# Shaping a minibinder for ribosomal protein uL11z

The starting design is a 68-residue helical minibinder that sits against a largely acidic face of its target, large ribosomal subunit protein uL11z. All structures and binding effects here are computed predictions, with no experimental measurements behind them.

Target sequence: MPPKLDPSQIVDVYVRVTGGEVGAASSLAPKIGPLGLAPKKIGEDIAKETAKEWKGLRVTVKLTVQNRQAKVTVVPSAAALVIKALKEPERDRKKVKNIKHNGNISFDDVTEIARIMRPRSIAKELSGTVREILGTCVSVGCTVDGKDPKDIQQEIQDGEVEIPEN

Starting design: GAREKARLTVEGLEEVLRSGSYRGKLLSTPLLIRSSELVLRKVPDDADLQRRARENIAELERELRRLQ

Predicted complex (target, then binder):
Amino acid sequence: MPPKLDPSQIVDVYVRVTGGEVGAASSLAPKIGPLGLAPKKIGEDIAKETAKEWKGLRVTVKLTVQNRQAKVTVVPSAAALVIKALKEPERDRKKVKNIKHNGNISFDDVTEIARIMRPRSIAKELSGTVREILGTCVSVGCTVDGKDPKDIQQEIQDGEVEIPEN
Amino acid sequence: GAREKARLTVEGLEEVLRSGSYRGKLLSTPLLIRSSELVLRKVPDDADLQRRARENIAELERELRRLQ
């Protein structure tokens, strides 16, 4: 008979949430109920952990389950990090009806986001991860140092832009 | 074409320079210099863009020296 649940084993469960919102317990129950967690309490913990920096953004949280307890860790997508960088000066207070963001971020910001995403990137070097983040900037619709991110991607591929290895 | 893209590049760089958002940026400043140098190479016959790109390079090189 295989063991059903070893409480000392660590199990990671990933859920997508909207930051700061108490998610529906019914969406959590199938994923975490078998692990011995109370979906209502976990939903409140998720809302608490995502309220400060991620309010209103769709983000993934990792529930690290051990001993019938869960540690909540936010796992931001590249898009969430780019959008957060566009809004960090908190001068954009309005709900914009336009779909695409019109903002600009610096190449230093792109590189820092790439470092954050590095462990989850399949790229072998930081420059590959930077190109992935630039692709995210294309999707978000922002410029990087006033340029089209696609142009910077091409310049990196052509060896004309230096990227730190780390 | 190439001229229109170069003009958009110069305009974007000028906006960044006017705002000052490049200051203190170790990776952005060299990237902006290289972008301006690309304009010089891509449109050698456009006197206006040549002048504007060179003005951008001069300002950015001063900032690069400050960062080093």
């Amino acid at each position: 008979m295989p063991p059903k649940l070893d409480p000392s084993q660590i199990v990671d469960v990933y859920v997508r949430v909207t930051g700061g919102e108490v998610g529906a317990a019914s969406s959590l129950a199938p994923k975490i109920g078998p692990l011995g967690l109370a979906p209502k309490k976990i939903g409140e913990d998720i809302a608490k952990e995502t309220a400060k920096e991620w309010k209103g953004l769709r983000v993934t949280v990792k529930l690290t389950v051990q001993n019938r307890q869960a540690k909540v860790t936010v796992v931001p997508s590249a898009a969430a990090l780019v959008i957060k960088a566009l809004k960090e000066p908190e001068r954009d207070r309005k709900k914009v009806k336009n779909i695409k963001h019109n903002g600009n971020i610096s190449f230093d910001d792109v590189t820092e986001i790439a470092r954050i995403m590095r462990p989850r990137s399949i790229a072998k070097e930081l420059s590959g991860t930077v190109r992935e983040i630039l692709g995210t900037c294309v999707s978000v619709g922002c410029t990087v140092d006033g340029k089209d991110p696609k142009d910077i991607q091409q310049e990196i591929q052509d060896g004309e832009v230096e990227i730190p290895e780390n | 074409g190439a001229r229109e893209k170069a003009r958009l590049t110069v305009e974007g760089l000028e906006e960044v320079l006017r705002s000052g958002s490049y200051r203190g940026k170790l990776l952005s400043t060299p990237l902006l210099i290289r972008s301006s140098e690309l304009v010089l190479r891509k449109v050698p016959d456009d006197a206006d863009l040549q002048r504007r790109a060179r003005e951008n390079i001069a300002e950015l090189e001063r900032e690069l020296r400050r960062l080093q």

The binder's second helix supplies most of the interface. Its L27 and L31 lie against target F107, its S28 hydrogen-bonds to target F107, D108 and D145, and its R34 and S35 reach target E160 and K147, respectively. The preceding loop meets target S106 and D108, while K5 in the binder's first helix forms a salt bridge with target D151.

Each variant is built on, and compared with, the best design so far, called the working design. Substitutions always refer to the binder.

## The second helix and its neighbor

What happens with L27R, at the start of the second helix? The variant ranks lower. Leucine rests against target F107, D108, T111 and P164, with a backbone hydrogen bond to D108, whereas the arginine variant cannot be placed reliably. This partly nonpolar patch probably suits leucine better than a long, charged side chain.

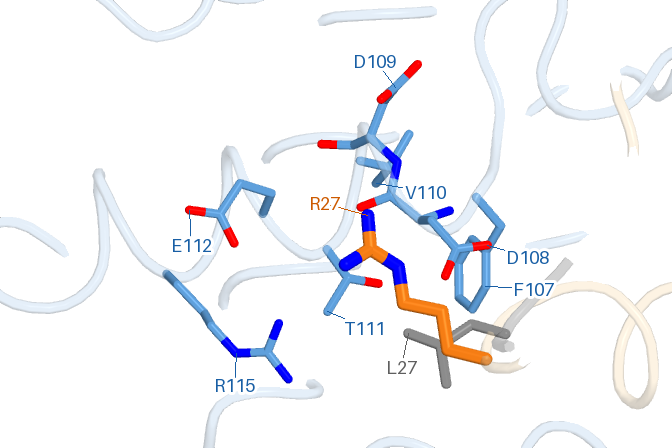
L27R is overlaid on the earlier pose near target F107, D108 and T111, with the old side chain gray, the new one orange and target residues blue. Only one of the repeated predictions is pictured each time, with dashes for its possible hydrogen bonds; the text goes by what most predictions agree on, which may be fewer bonds.

How does L32S, farther along that helix, fare? Predicted binding is weaker. Leucine lies against target D145, and with serine the binder's position becomes uncertain. The small polar side chain may cover too little of the target's loop.

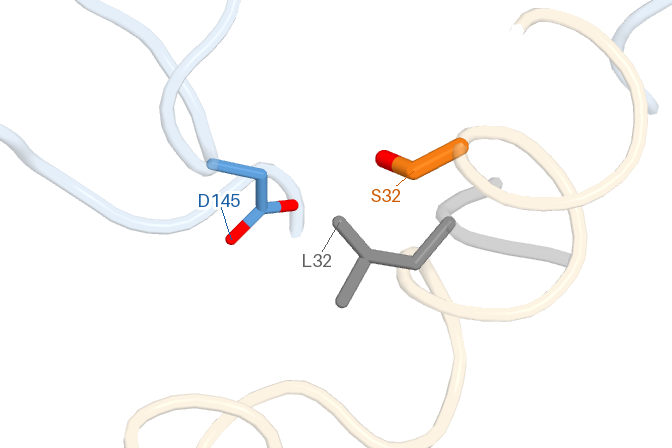
L32S is overlaid on the earlier pose beside target D145.

Does L8R, in the first helix, make a difference? It ranks higher and becomes the working design. Neither leucine nor arginine keeps a steady contact with the target, so the contacts do not explain the gain. Added positive charge near an acidic surface is one possible reason.

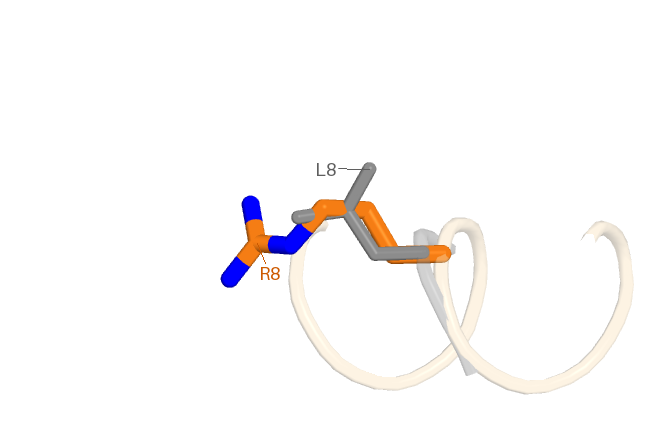
L8R is shown with no target residue close enough to draw.

What does S28V do near the start of the second helix? It is predicted to weaken binding greatly. Serine hydrogen-bonds to the backbone of target F107 and D108 and to the side chains of D108 and D145. Valine has no hydroxyl to offer that network, which likely explains why the variant finds no dependable placement.

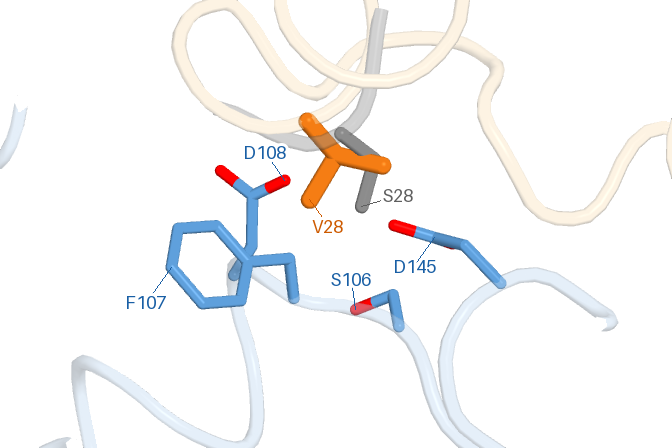
S28V is overlaid on the earlier pose among target S106, F107, D108 and D145.

And S28K, which puts a positive charge at the same position? This variant ranks far lower, with no clear binding arrangement. Lysine could in principle pair with target D108 or D145, but it is probably too long for the space where serine makes its hydrogen bonds.

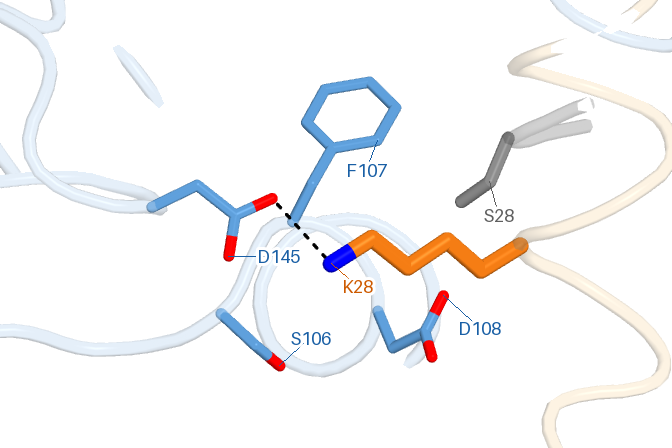
S28K appears with target S106, F107, D108 and D145.

What follows from R34M, later in the second helix? The variant is expected to be a much weaker binder. Arginine leans on target E160 and hydrogen-bonds to its backbone, while methionine leaves the complex poorly defined. Methionine keeps much of the length, so the missing charge or hydrogen-bond donor is the likely cause.

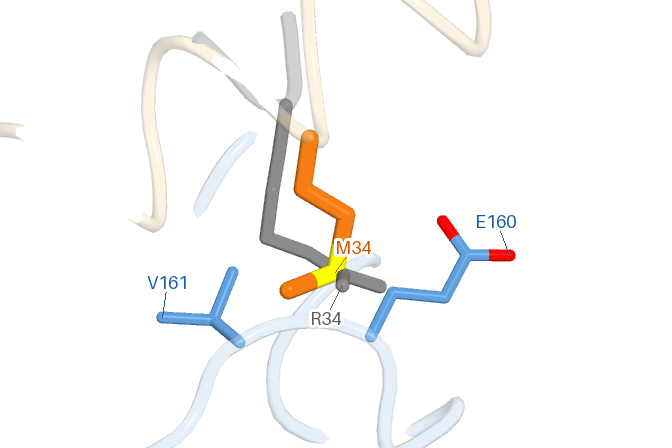
R34M is overlaid on the earlier pose near target E160 and V161.

How does the first helix respond to L13K? Predicted binding is far weaker. Leucine only grazes target D145, yet the lysine variant has no reliable position on the target. So faint a contact hardly explains the loss, and leucine may instead help hold the binder's own helices together.

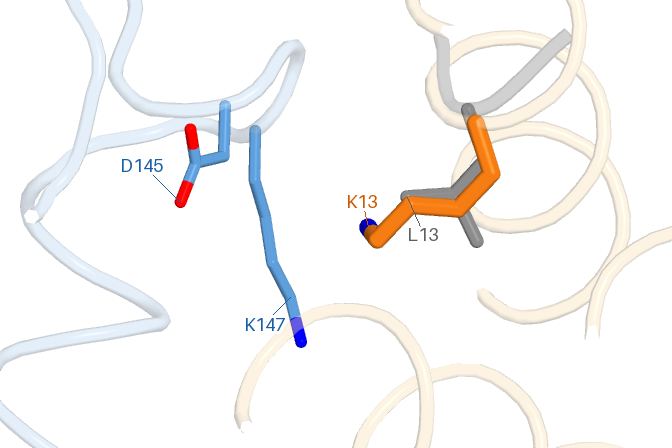
L13K is shown near target D145 and K147.

What about L27A, which shortens a side chain at the start of the second helix? It is expected to hurt binding. Leucine touches target D108, T111 and P164, and with alanine the fit is uncertain. Taken with L27R, this suggests that the patch favors both nonpolar character and enough bulk to cover it.

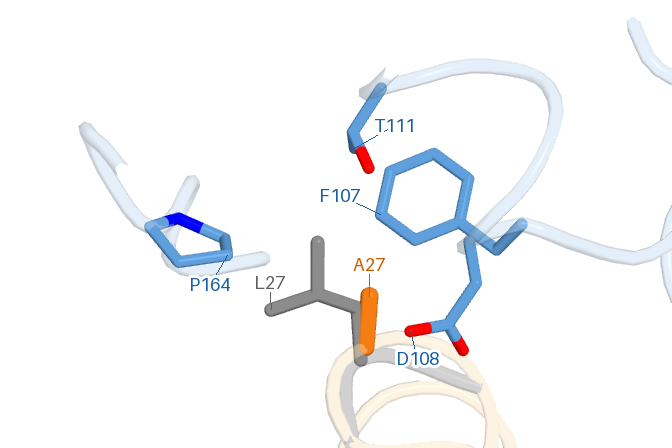
L27A appears with target F107, D108, T111 and P164.

Where does L32M, in the second helix, rank? It ranks higher and joins L8R in the working design. Methionine rests on target D145 just as leucine does, so no new partner accounts for the gain. Its flexible, unbranched chain may fit more closely while keeping the nonpolar bulk that serine lacks.

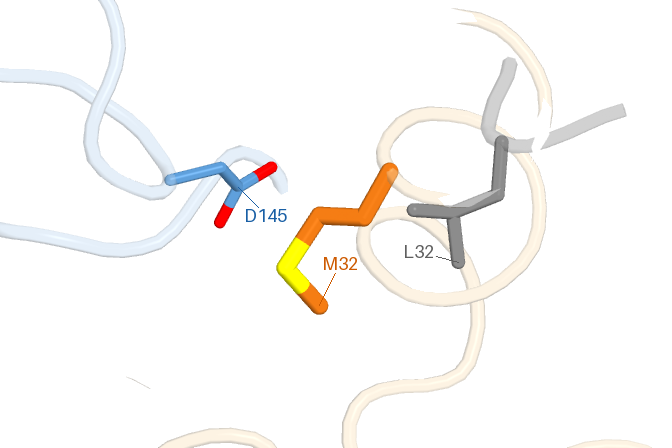
L32M is shown beside target D145.

## The first helix and the connecting loop

What is the effect of S19R, at the end of the first helix? It is predicted to weaken binding. Serine brushes target R93, K94 and V96, whereas arginine makes only a glancing contact with target N102. This edge of the site carries positive charge, which may push arginine away.

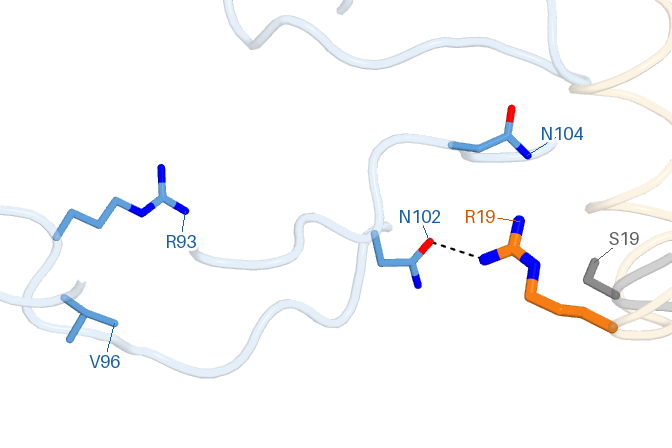
S19R appears with target R93, V96, N102 and N104.

How does L13R, in the middle of that helix, compare with the working design? It ranks far lower. Leucine skims target D145 and G146, and the arginine variant cannot be positioned with any certainty. Both positive residues tried here fare badly despite the nearby aspartate, consistent with a structural role for leucine.

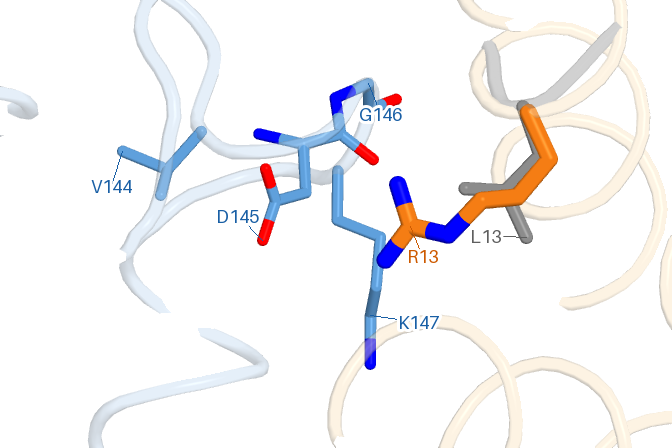
L13R is overlaid on the earlier pose near target V144, D145, G146 and K147.

What comes of adding a side chain next door with G12N? Predicted binding is about the same, and the working design keeps glycine. Glycine scarcely reaches target G146, while asparagine settles against it and hydrogen-bonds to its backbone. Binder L31 also gains contact with target D145. The cost of taking a polar group out of water may offset these additions.

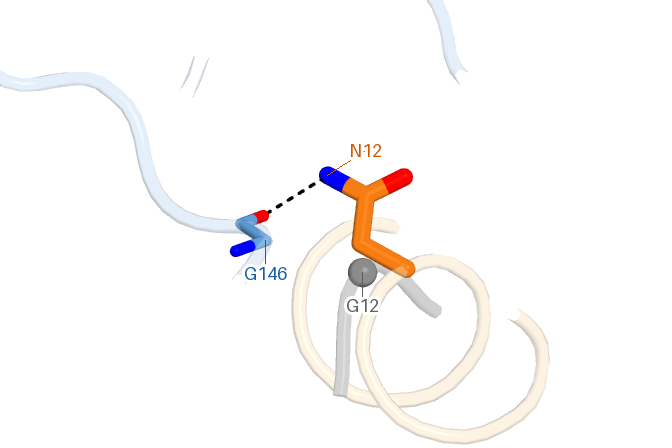
G12N is shown beside target G146.

Does K25Q, in the connecting loop, change anything? The variant is expected to be a weaker binder. Both residues lie against target S106 and D108, but glutamine trades lysine's salt bridge with target E90 for a hydrogen bond to S106. Binder R34 also stops resting against target E160. The neutral hydrogen bond seems a poor substitute for the charge pair.

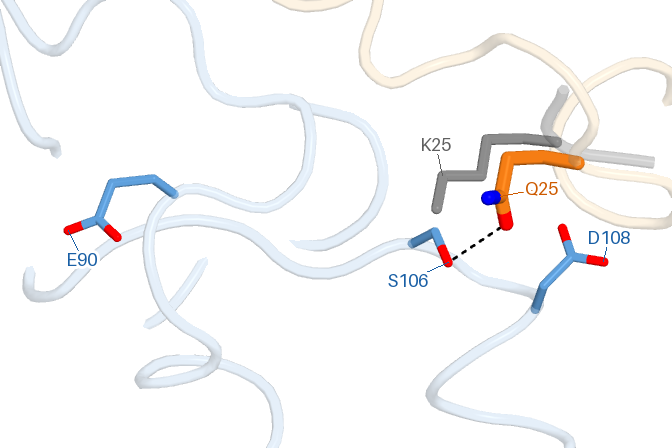
K25Q appears with target E90, S106 and D108.

And S21D, earlier in the loop? The ranking is essentially unchanged, so serine stays. Serine has only marginal contact with target E90 and R93, and aspartate has no lasting contact at all. This position appears to contribute little to the interface.

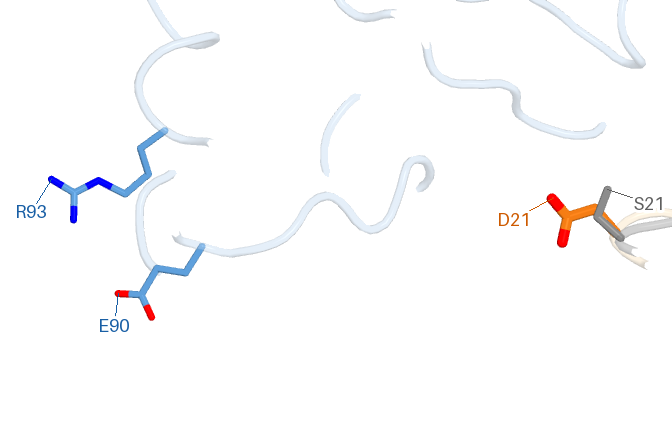
S21D is shown near target E90 and R93.

What happens when K5E reverses a charge early in the first helix? Predicted binding is much weaker. Lysine lies against target D151 and forms a salt bridge with it, whereas the glutamate variant has no well-defined placement. The substitution probably turns an attraction into a repulsion between acids.

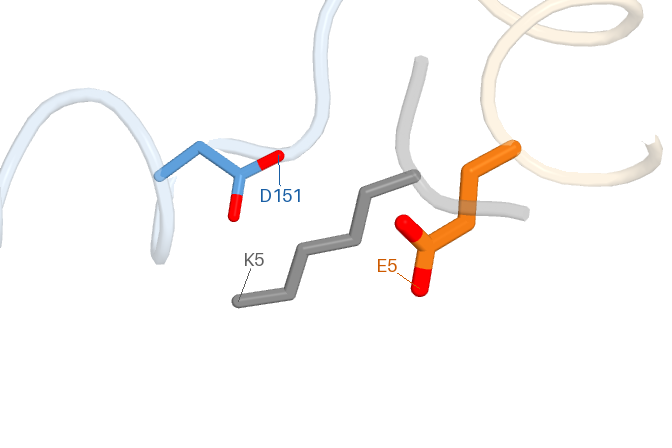
K5E appears beside target D151.

## The middle of the second helix

How does R34K, an exchange of basic residues, fare? It ranks about level with the working design, which keeps arginine. Lysine preserves the hydrogen bond to the backbone of target E160, though it loses arginine's salt bridge and close packing there. Set beside R34M, this suggests that a positively charged hydrogen-bond donor matters more than arginine's exact shape.

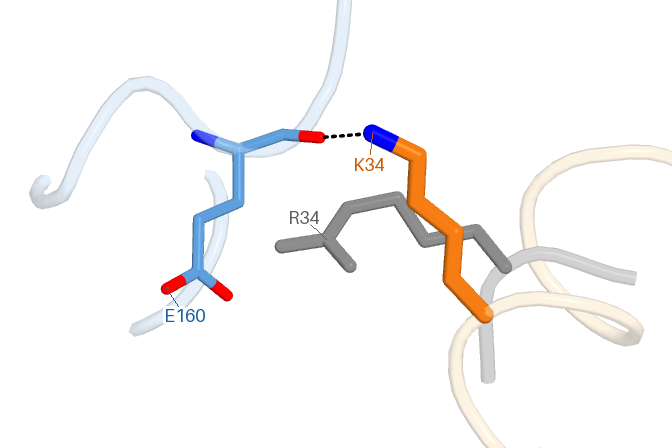
R34K is shown beside target E160.

What does an aromatic ring do in L31F? It is predicted to strengthen binding and enters the working design. Leucine touches target F107 and V161, and phenylalanine keeps these while reaching target D145, K147 and I152. Elsewhere, binder L38 meets target E155, and binder R34 gives up its packing against target E160 while gaining a salt bridge with E162. The larger ring probably fills the space between the target's helices and loops more completely.

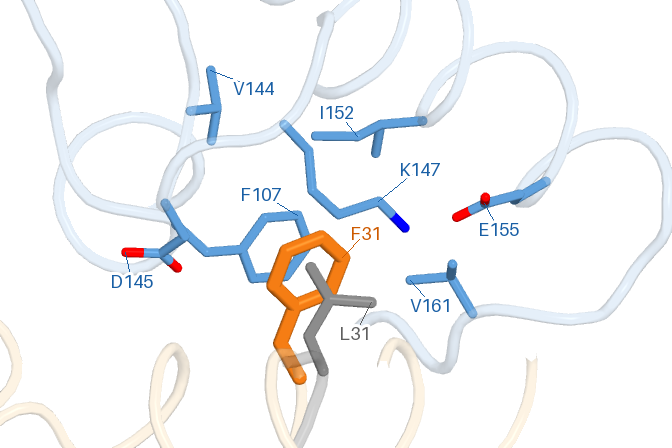
L31F appears among target F107, D145, K147, I152 and V161.

## The interface as a whole

The best design overall carries L8R, L31F and L32M, and it ranks far higher than the starting design.

Final sequence: GAREKARRTVEGLEEVLRSGSYRGKLLSTPFMIRSSELVLRKVPDDADLQRRARENIAELERELRRLQ

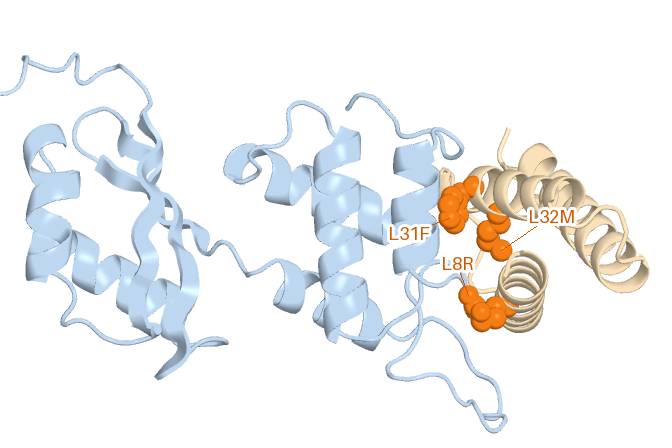
The whole final complex is shown with the target pale blue, the binder pale orange and the side chains that differ from the start as orange spheres.

What does this target want from a binder? The predictions favor a second helix with substantial nonpolar side chains: leucine at 27 against target T111 and P164, phenylalanine at 31 against target F107, I152 and V161, and methionine at 32 over target D145. Among these, binder position 28 does best with a small serine that hydrogen-bonds to target F107, D108 and D145.

Around that center, the predictions favor positive charge: lysine at binder position 5 near target D151, lysine at 25 near target E90 and D108, and arginine or lysine at 34 near target E160. Arginine is also favored at binder position 8, without a steady contact.

Positive charge is not welcome everywhere, however. On the binder, the predictions argue against it at 13, 19, 27 and 28, and against small side chains at 27 or 32, valine at 28, methionine at 34 and an acid at 5. They also favor keeping leucine at 13, however little of the target it touches.